# Reshaping a minibinder for a Rhodoblastus HTH protein

The target is an HTH cro/C1-type domain-containing protein from Rhodoblastus.

Target sequence: MHALNSIDVQVGTCLRKMRFQRGWFVHTLAKAIGVTSARLLEFESGETRIEPRIMSEMCRALGVPPSAFFAWIPNGSMNATPARHKLDAA

Starting binder: MTKEELLRLIDKDLREFLEEVEKVKRENPNFSEESVRFFKLAAEEYMRSLREKVKKRPVEEVLGMLDIFINNAMKYLKAYGESLR

Backbone model:
């Protein structure tokens, strides 16, 4: 049906880590942001894209800035050369 | 690279990202004003934090943080825009 997008998997992993750091169970966060536990597990696995409105609710509930969803290291590169060029257009 | 060059790159990357947000909004009727605010807030807050870090951290460290953020945010923005078509 749908292949996992790498960005969704990475964002979902980040979400799971932030939830663990808060010490919350899946159902705790799901209730806080108004989704089912099943939907939250889909978000954390990357199976379903987290739309910006729901990301905003997650930030409020978890006490993290919106940038936390994008400031993770995809492959552990620490010495990246400056990226002056624009990202590739899809 | 100098500290001043990095500060200018942060501003350039922010400007280019916000331009892409507007482009995706124009191309996708379902791209909401709430989504615009989310992407703008995420980028503006992070770039502000990077400008502060430039004052106290090695340039190469902050440059790496900039590159990670802008690549991930741009990928997410484009993937989200695609999903709205």
């Amino acid at each position: 049906m749908h292949a996992l997008n790498s960005i969704d998997v990475q964002v979902g992993t980040c979400l799971r880590k932030m939830r663990f750091q808060r010490g919350w169970f899946v159902h705790t966060l799901a209730k806080a942001i108004g989704v089912t536990s099943a939907r939250l597990l889909e978000f954390e696995s990357g199976e379903t894209r987290i739309e910006p409105r729901i990301m905003s609710e997650m930030c409020r509930a978890l006490g993290v800035p919106p940038s936390a969803f994008f400031a993770w290291i995809p492959n552990g590169s620490m010495n990246a050369t400056p990226a002056r060029h624009k990202l590739d257009a899809a | 690279m100098t500290k001043e060059e990095l500060l200018r790159l942060i501003d350039k990357d922010l400007r280019e990202f916000l331009e892409e947000v507007e482009k995706v909004k124009r191309e996708n009727p379902n791209f909401s004003e709430e989504s615009v605010r989310f992407f703008k807030l995420a980028a503006e807050e992070y770039m502000r934090s990077l400008r502060e870090k430039v004052k106290k951290r090695p340039v190469e460290e902050v440059l790496g943080m900039l590159d990670i953020f802008i690549n991930n945010a741009m990928k997410y923005l484009k993937a989200y825009g695609e999903s709205l078509r």

All structures here are computed, and each gain, loss or tie in binding is a prediction rather than a measurement.

## Where helices 2 and 3 meet the target

What happens when the binder's third helix receives p.Phe69Leu? Computed binding goes down sharply, so the starting design remains the running best. The phenylalanine lies against target Ser67 and Phe70, whereas leucine reaches only Phe70. Binder Leu41, Tyr46 and Leu63 also lose contacts, suggesting that the broad ring helps seat both helices.

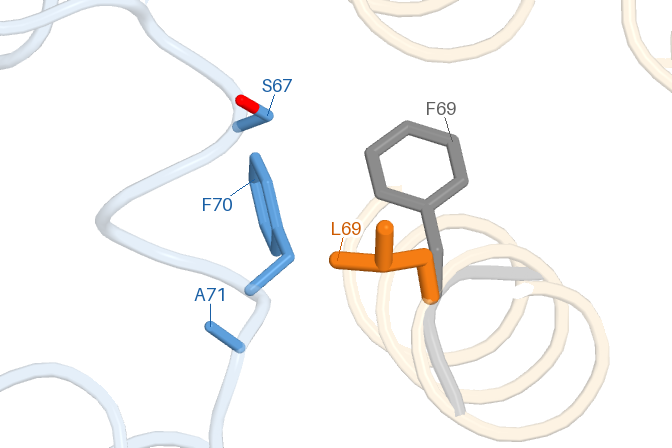
The replacement p.Phe69Leu near target Ser67, Phe70 and Ala71, with the old binder laid onto the new pose, the old side chain in gray, the new in orange and target residues in blue. These views use one predicted model apiece and draw its polar contacts as dashes; a bond that most other predictions lack is treated as absent in the text.

How does the binder fare with p.Ala42Tyr in helix 2 and p.Tyr80His in helix 3? This mutant is a far poorer predicted binder and is dropped. Ala42 normally sits against target Pro66, and Tyr80 covers target Arg49, Glu51 and Pro52, but the mutant has no reliable pose. Crowding at 42 or a smaller ring at 80 could be responsible.

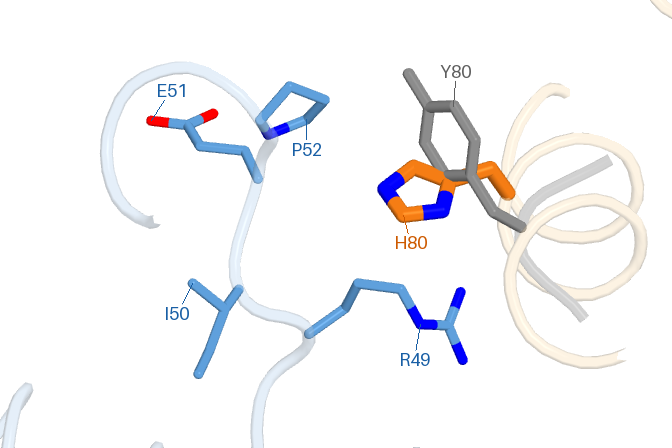
The site of p.Tyr80His, with target Arg49, Ile50, Glu51 and Pro52.

What about p.Phe69Met, together with p.Asp13Glu in helix 1? The pair is predicted to impair binding severely and is not kept. Neither acidic residue at 13 touches the target steadily here. Methionine still meets target Ser67 and Phe70, yet the binder shifts and loses the same contacts elsewhere as with leucine. A rigid ring may be the better brace, although the second replacement clouds that inference.

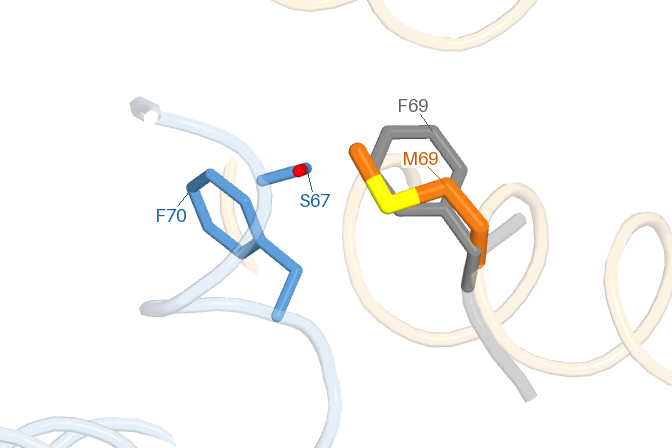
A close view of p.Phe69Met beside target Ser67 and Phe70.

What does p.Tyr46Phe, which removes a hydroxyl from helix 2, do on its own? It is predicted to be deleterious, and the starting design stays ahead. Tyrosine touches target Ser67 and Ala71, while phenylalanine keeps only Ser67. Binder Leu41 also leaves target Pro66, and binder Leu63 leaves target Pro82. In this setting, the longer side chain may help the surfaces meet.

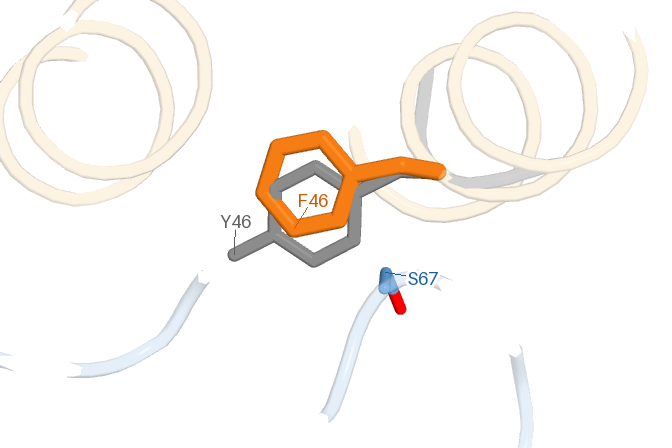
The replacement p.Tyr46Phe beside target Ser67, with the old binder laid onto the new pose.

And if p.Tyr46Phe comes with p.Phe39Leu, in the same helix? Computed binding goes up, and this mutant becomes the running best. Leu39 keeps the old contact with target Pro52 and adds Phe70, while binder Phe46 touches both target Ser67 and Ala71. Binder Phe38 trades target Phe70 for Cys59, and binder Tyr76 gains target Pro52.

Only Leu39 separates this mutant from the previous one, so it earns the credit when 46 is phenylalanine. Its smaller hydrophobic side chain may let its neighbours settle more snugly.

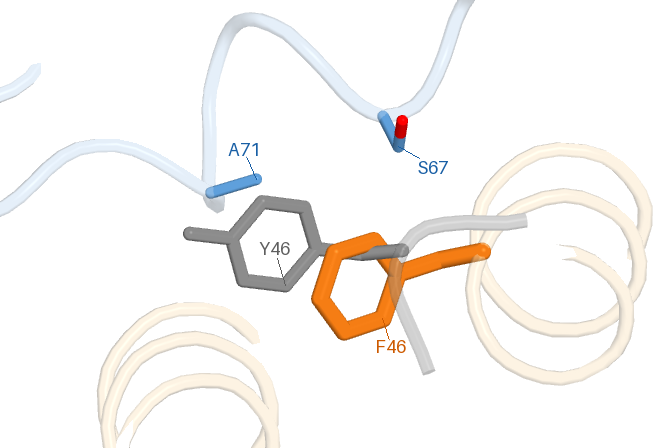
The site of p.Tyr46Phe, with target Ser67 and Ala71.

## Around target Pro52, Pro66 and Ile7

What follows from combining p.Glu34Lys with the reversal p.Leu39Phe in helix 2? The result is a much poorer predicted binder than the running best and is set aside. Glu34 rests against target Arg53, but lysine makes no steady contact, perhaps because the positive charges repel. Phe39 holds target Pro52 without Phe70, and binder Phe38 and Tyr76 return to their earlier partners. Both replacements may contribute.

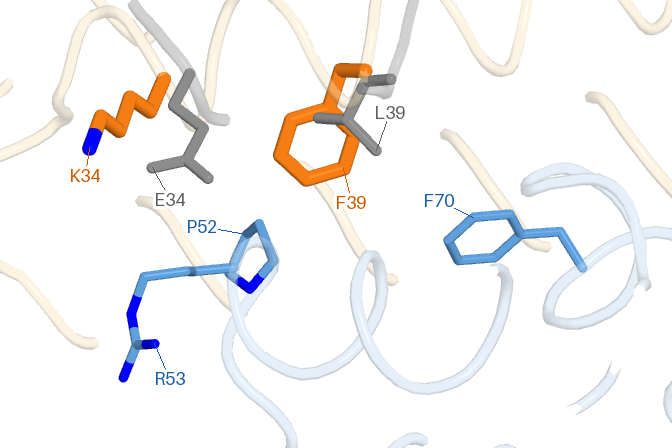
The replacements p.Leu39Phe and p.Glu34Lys near target Pro52, Arg53 and Phe70.

How do p.Ala42Ile in helix 2 and p.Lys75Met in helix 3 work together? They are predicted to be strongly deleterious, and neither is carried forward. Ile42 adds target Phe70 to Pro66, and Met75 adds target Trp72 to Ile7. However, binder Phe38, Leu41 and Phe46 lose target Cys59, Pro66 and Ala71, respectively. One reading is that branched isoleucine wedges helix 2 away, though the lost charge at 75 could also matter.

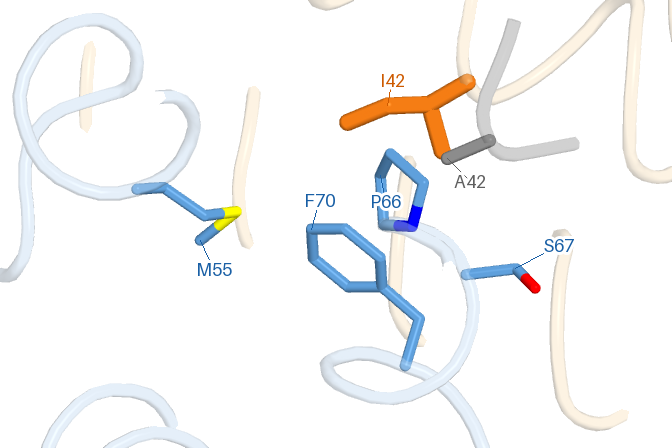
A close view of p.Ala42Ile among target Met55, Pro66, Ser67 and Phe70.

What is the effect of p.Phe38Asn in helix 2 with p.Ala73Leu in helix 3? Computed binding falls steeply, leaving the running best unchanged. Phe38 normally spans target Pro52, Met55, Ser56, Cys59 and Pro66, while Ala73 sits against target Phe70. No dependable pose emerges for the mutant. A small polar amide probably suits that largely hydrophobic patch badly, and leucine may not fit where alanine does, but the effects cannot be separated.

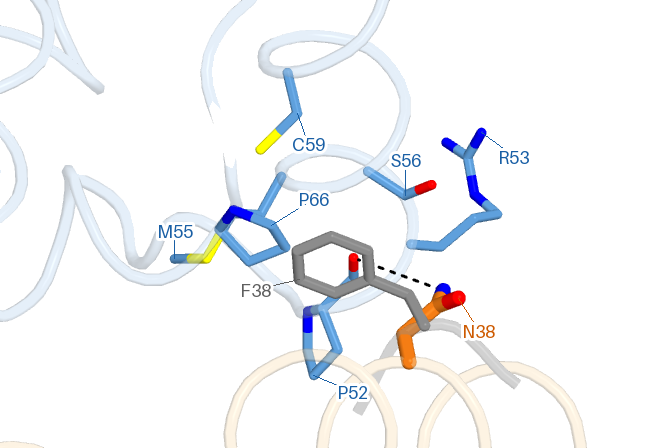
The site of p.Phe38Asn, with target Pro52, Arg53, Met55, Ser56, Cys59 and Pro66.

What does p.Lys75Gln do by itself? It is predicted to be roughly neutral, and the running best keeps its lysine. Both side chains lie against target Ile7, although the mutant loses the contact between binder Phe46 and target Ala71. Lysine's charge seems dispensable, perhaps because this contact relies on the hydrocarbon stem that glutamine also has.

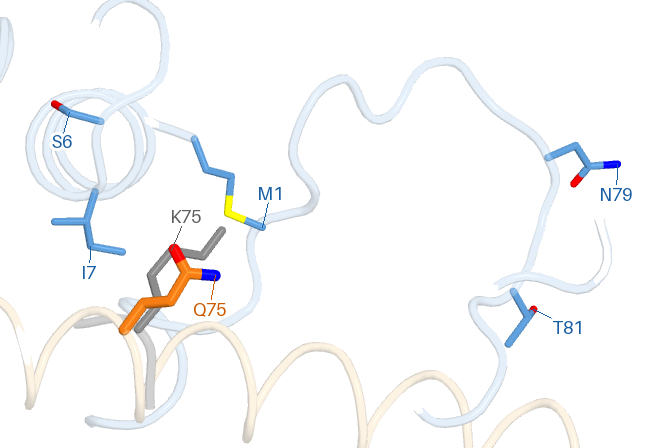
The replacement p.Lys75Gln near target Met1, Ser6, Ile7, Asn79 and Thr81.

How does helix 2 respond to p.Leu39Tyr plus p.Glu45Phe? The pair is predicted to impair binding greatly and is discarded. Tyrosine only grazes target Pro52 and Phe70, where leucine rests firmly. Glu45 brushes target Pro65, Pro66 and Ser67, but phenylalanine finds no steady partner. The binder shifts, and its Phe38 loses target Cys59. This fits a preference for leucine over a ring at 39, without isolating the cause.

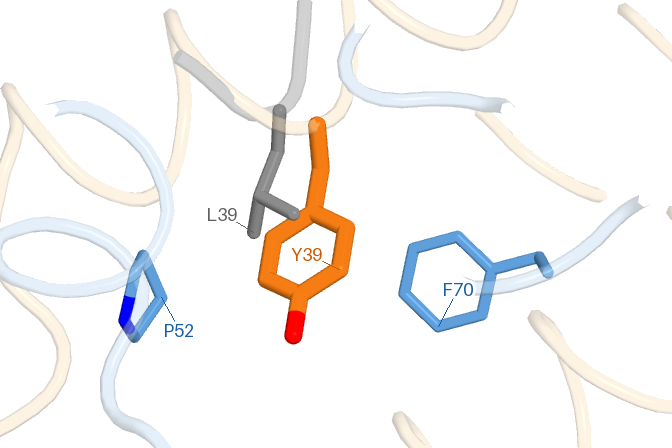
A close view of p.Leu39Tyr beside target Pro52 and Phe70.

What happens with p.Ala42Glu alone? Computed binding drops heavily, so alanine stays. Its methyl group fits against target Pro66, whereas the glutamate mutant cannot be placed with confidence. Burying a charge there is probably costly. Since the tyrosine and isoleucine mutants also fare badly, limited room is a plausible common explanation.

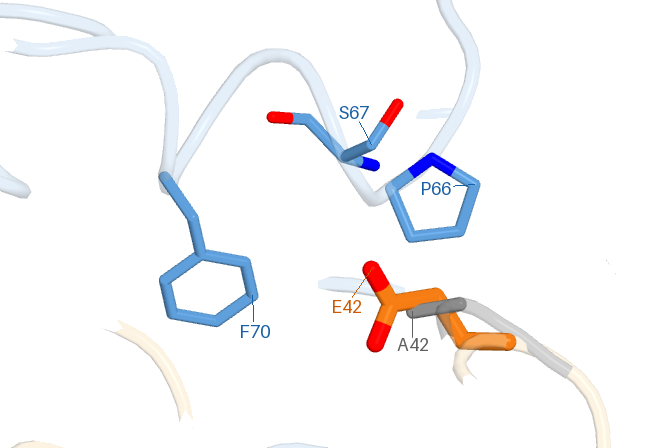
The site of p.Ala42Glu, with target Pro66, Ser67 and Phe70.

## Along helix 3

What comes of pairing p.Met65Gln with p.Lys75Arg? This mutant is a better predicted binder, and both replacements enter the running best. Position 65 has no steady target contact before or after. Arg75 keeps the contact with target Ile7 and adds hydrogen bonds to target Ser6 and Gln10. Its long reach and branched, hydrogen-donating tip offer a likely explanation, although Gln65 may contribute indirectly.

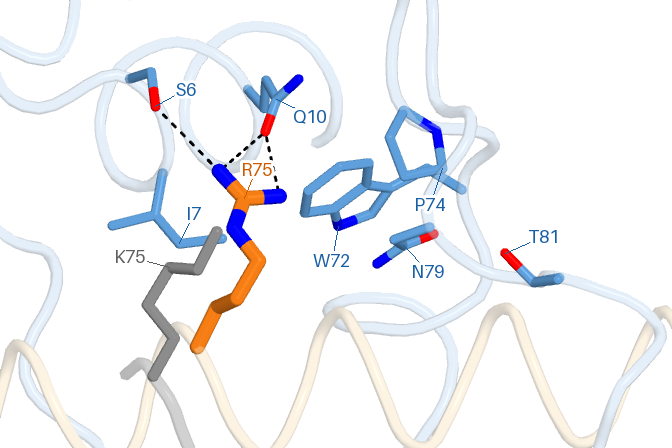
The replacement p.Lys75Arg among target Ser6, Ile7, Gln10, Trp72, Pro74, Asn79 and Thr81.

And p.Ser83Trp, near the end of the same helix? It is predicted to be highly deleterious and is not retained. Serine forms a hydrogen bond with target Arg49, while tryptophan simply lies against that residue. Aromatic rings can pair well with arginine, but here the added surface apparently cannot make up for the lost bond or the extra bulk.

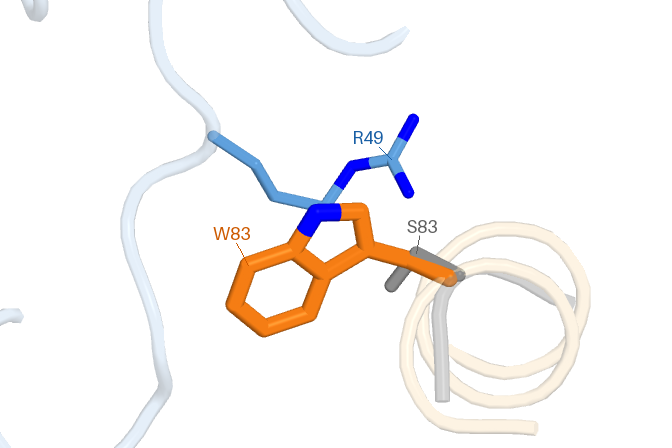
A close view of p.Ser83Trp beside target Arg49.

## Helix 1, the loop and helix 2

What does p.Val21Ile change in helix 1? Computed binding stays about the same, and the running best keeps valine. Neither residue touches the target steadily. Both are branched and hydrophobic, so the binder probably absorbs the extra carbon with little effect on its binding face.

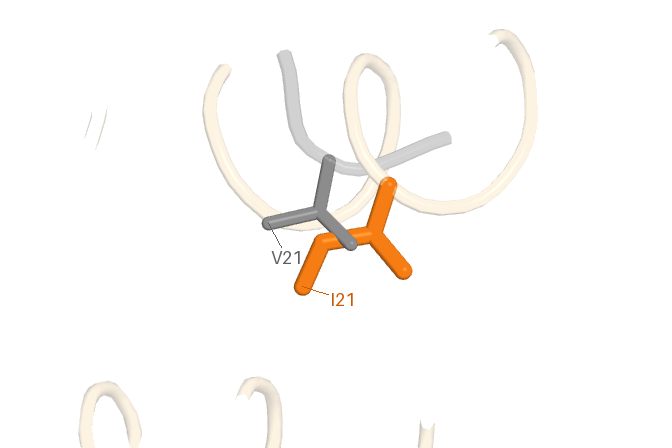
The site of p.Val21Ile, with no target residue close enough to be drawn.

What about p.Phe31Met, in the loop before helix 2? It is predicted to improve binding and joins the running best. Neither side chain makes a steady target contact. Elsewhere, binder Tyr76 regains target Ile7, while binder Leu39 loses target Phe70. A more flexible loop residue might adjust how the helices sit, but the contacts do not clearly explain the gain.

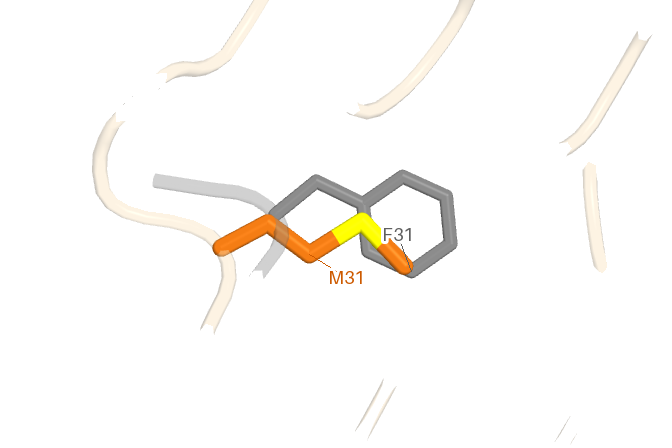
The site of p.Phe31Met, with no target residue near enough to be shown.

How does the same exchange fare in helix 2, as p.Phe38Met? Computed binding goes down, so Phe38 is retained. Methionine keeps target Pro52, Met55, Ser56 and Pro66 but misses Cys59, and binder Tyr76 loses target Ile7. Hydrophobic character preserves much of the fit, yet a broad ring seems to fill this patch better than a slender chain.

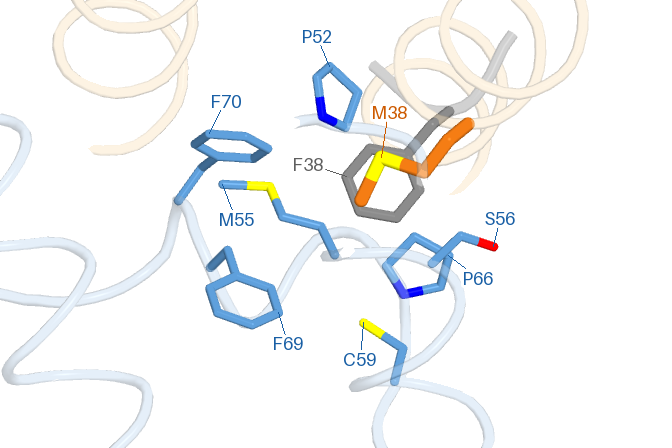
The replacement p.Phe38Met among target Pro52, Met55, Ser56, Cys59, Pro66, Phe69 and Phe70.

## The interface as a whole

The best design overall carries p.Phe31Met, p.Phe39Leu, p.Tyr46Phe, p.Met65Gln and p.Lys75Arg. It is a far better predicted binder than the starting design, and its interface is modelled with confidence.

Final binder: MTKEELLRLIDKDLREFLEEVEKVKRENPNMSEESVRFLKLAAEEFMRSLREKVKKRPVEEVLGQLDIFINNAMRYLKAYGESLR

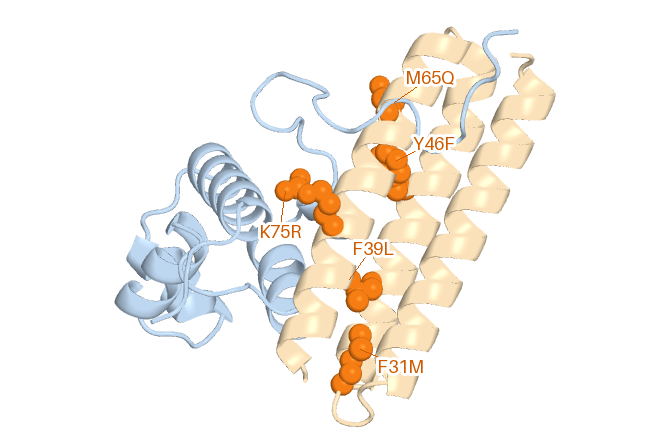
The whole final complex, with the target in pale blue, the binder in pale orange and side chains that differ from the start as orange spheres.

The predictions favor a closely fitted hydrophobic centre over target Pro52, Met55, Pro66 and Phe70. On the binder, that means phenylalanine at 38 and 69, leucine at 39 and alanine at 42, probably with alanine at 73 too. Phe46 is supported only alongside Leu39. Binder Tyr76 and Tyr80 extend this surface toward target Arg49, though Tyr76 is never varied and Tyr80 only in a pair.

Around that centre, the predictions favor well-placed polar groups: Arg75 reaching target Ser6 and Gln10, Ser83 bonding to target Arg49, and probably Glu34 beside target Arg53. In the final model, binder Asn72 and Tyr76 also hydrogen-bond to the target's backbone, and binder Asp13 and Asp67 form salt bridges with target Arg84, though the value of these links is not tested separately. Away from the target, methionine is preferred to phenylalanine at binder position 31.

The predictions argue against bulk or charge at binder position 42, rings at 39, tryptophan at 83, and giving up the rings at 38 and 69. They favor side chains that leave their neighbours well seated, since a new contact at one position can come with losses along the helix.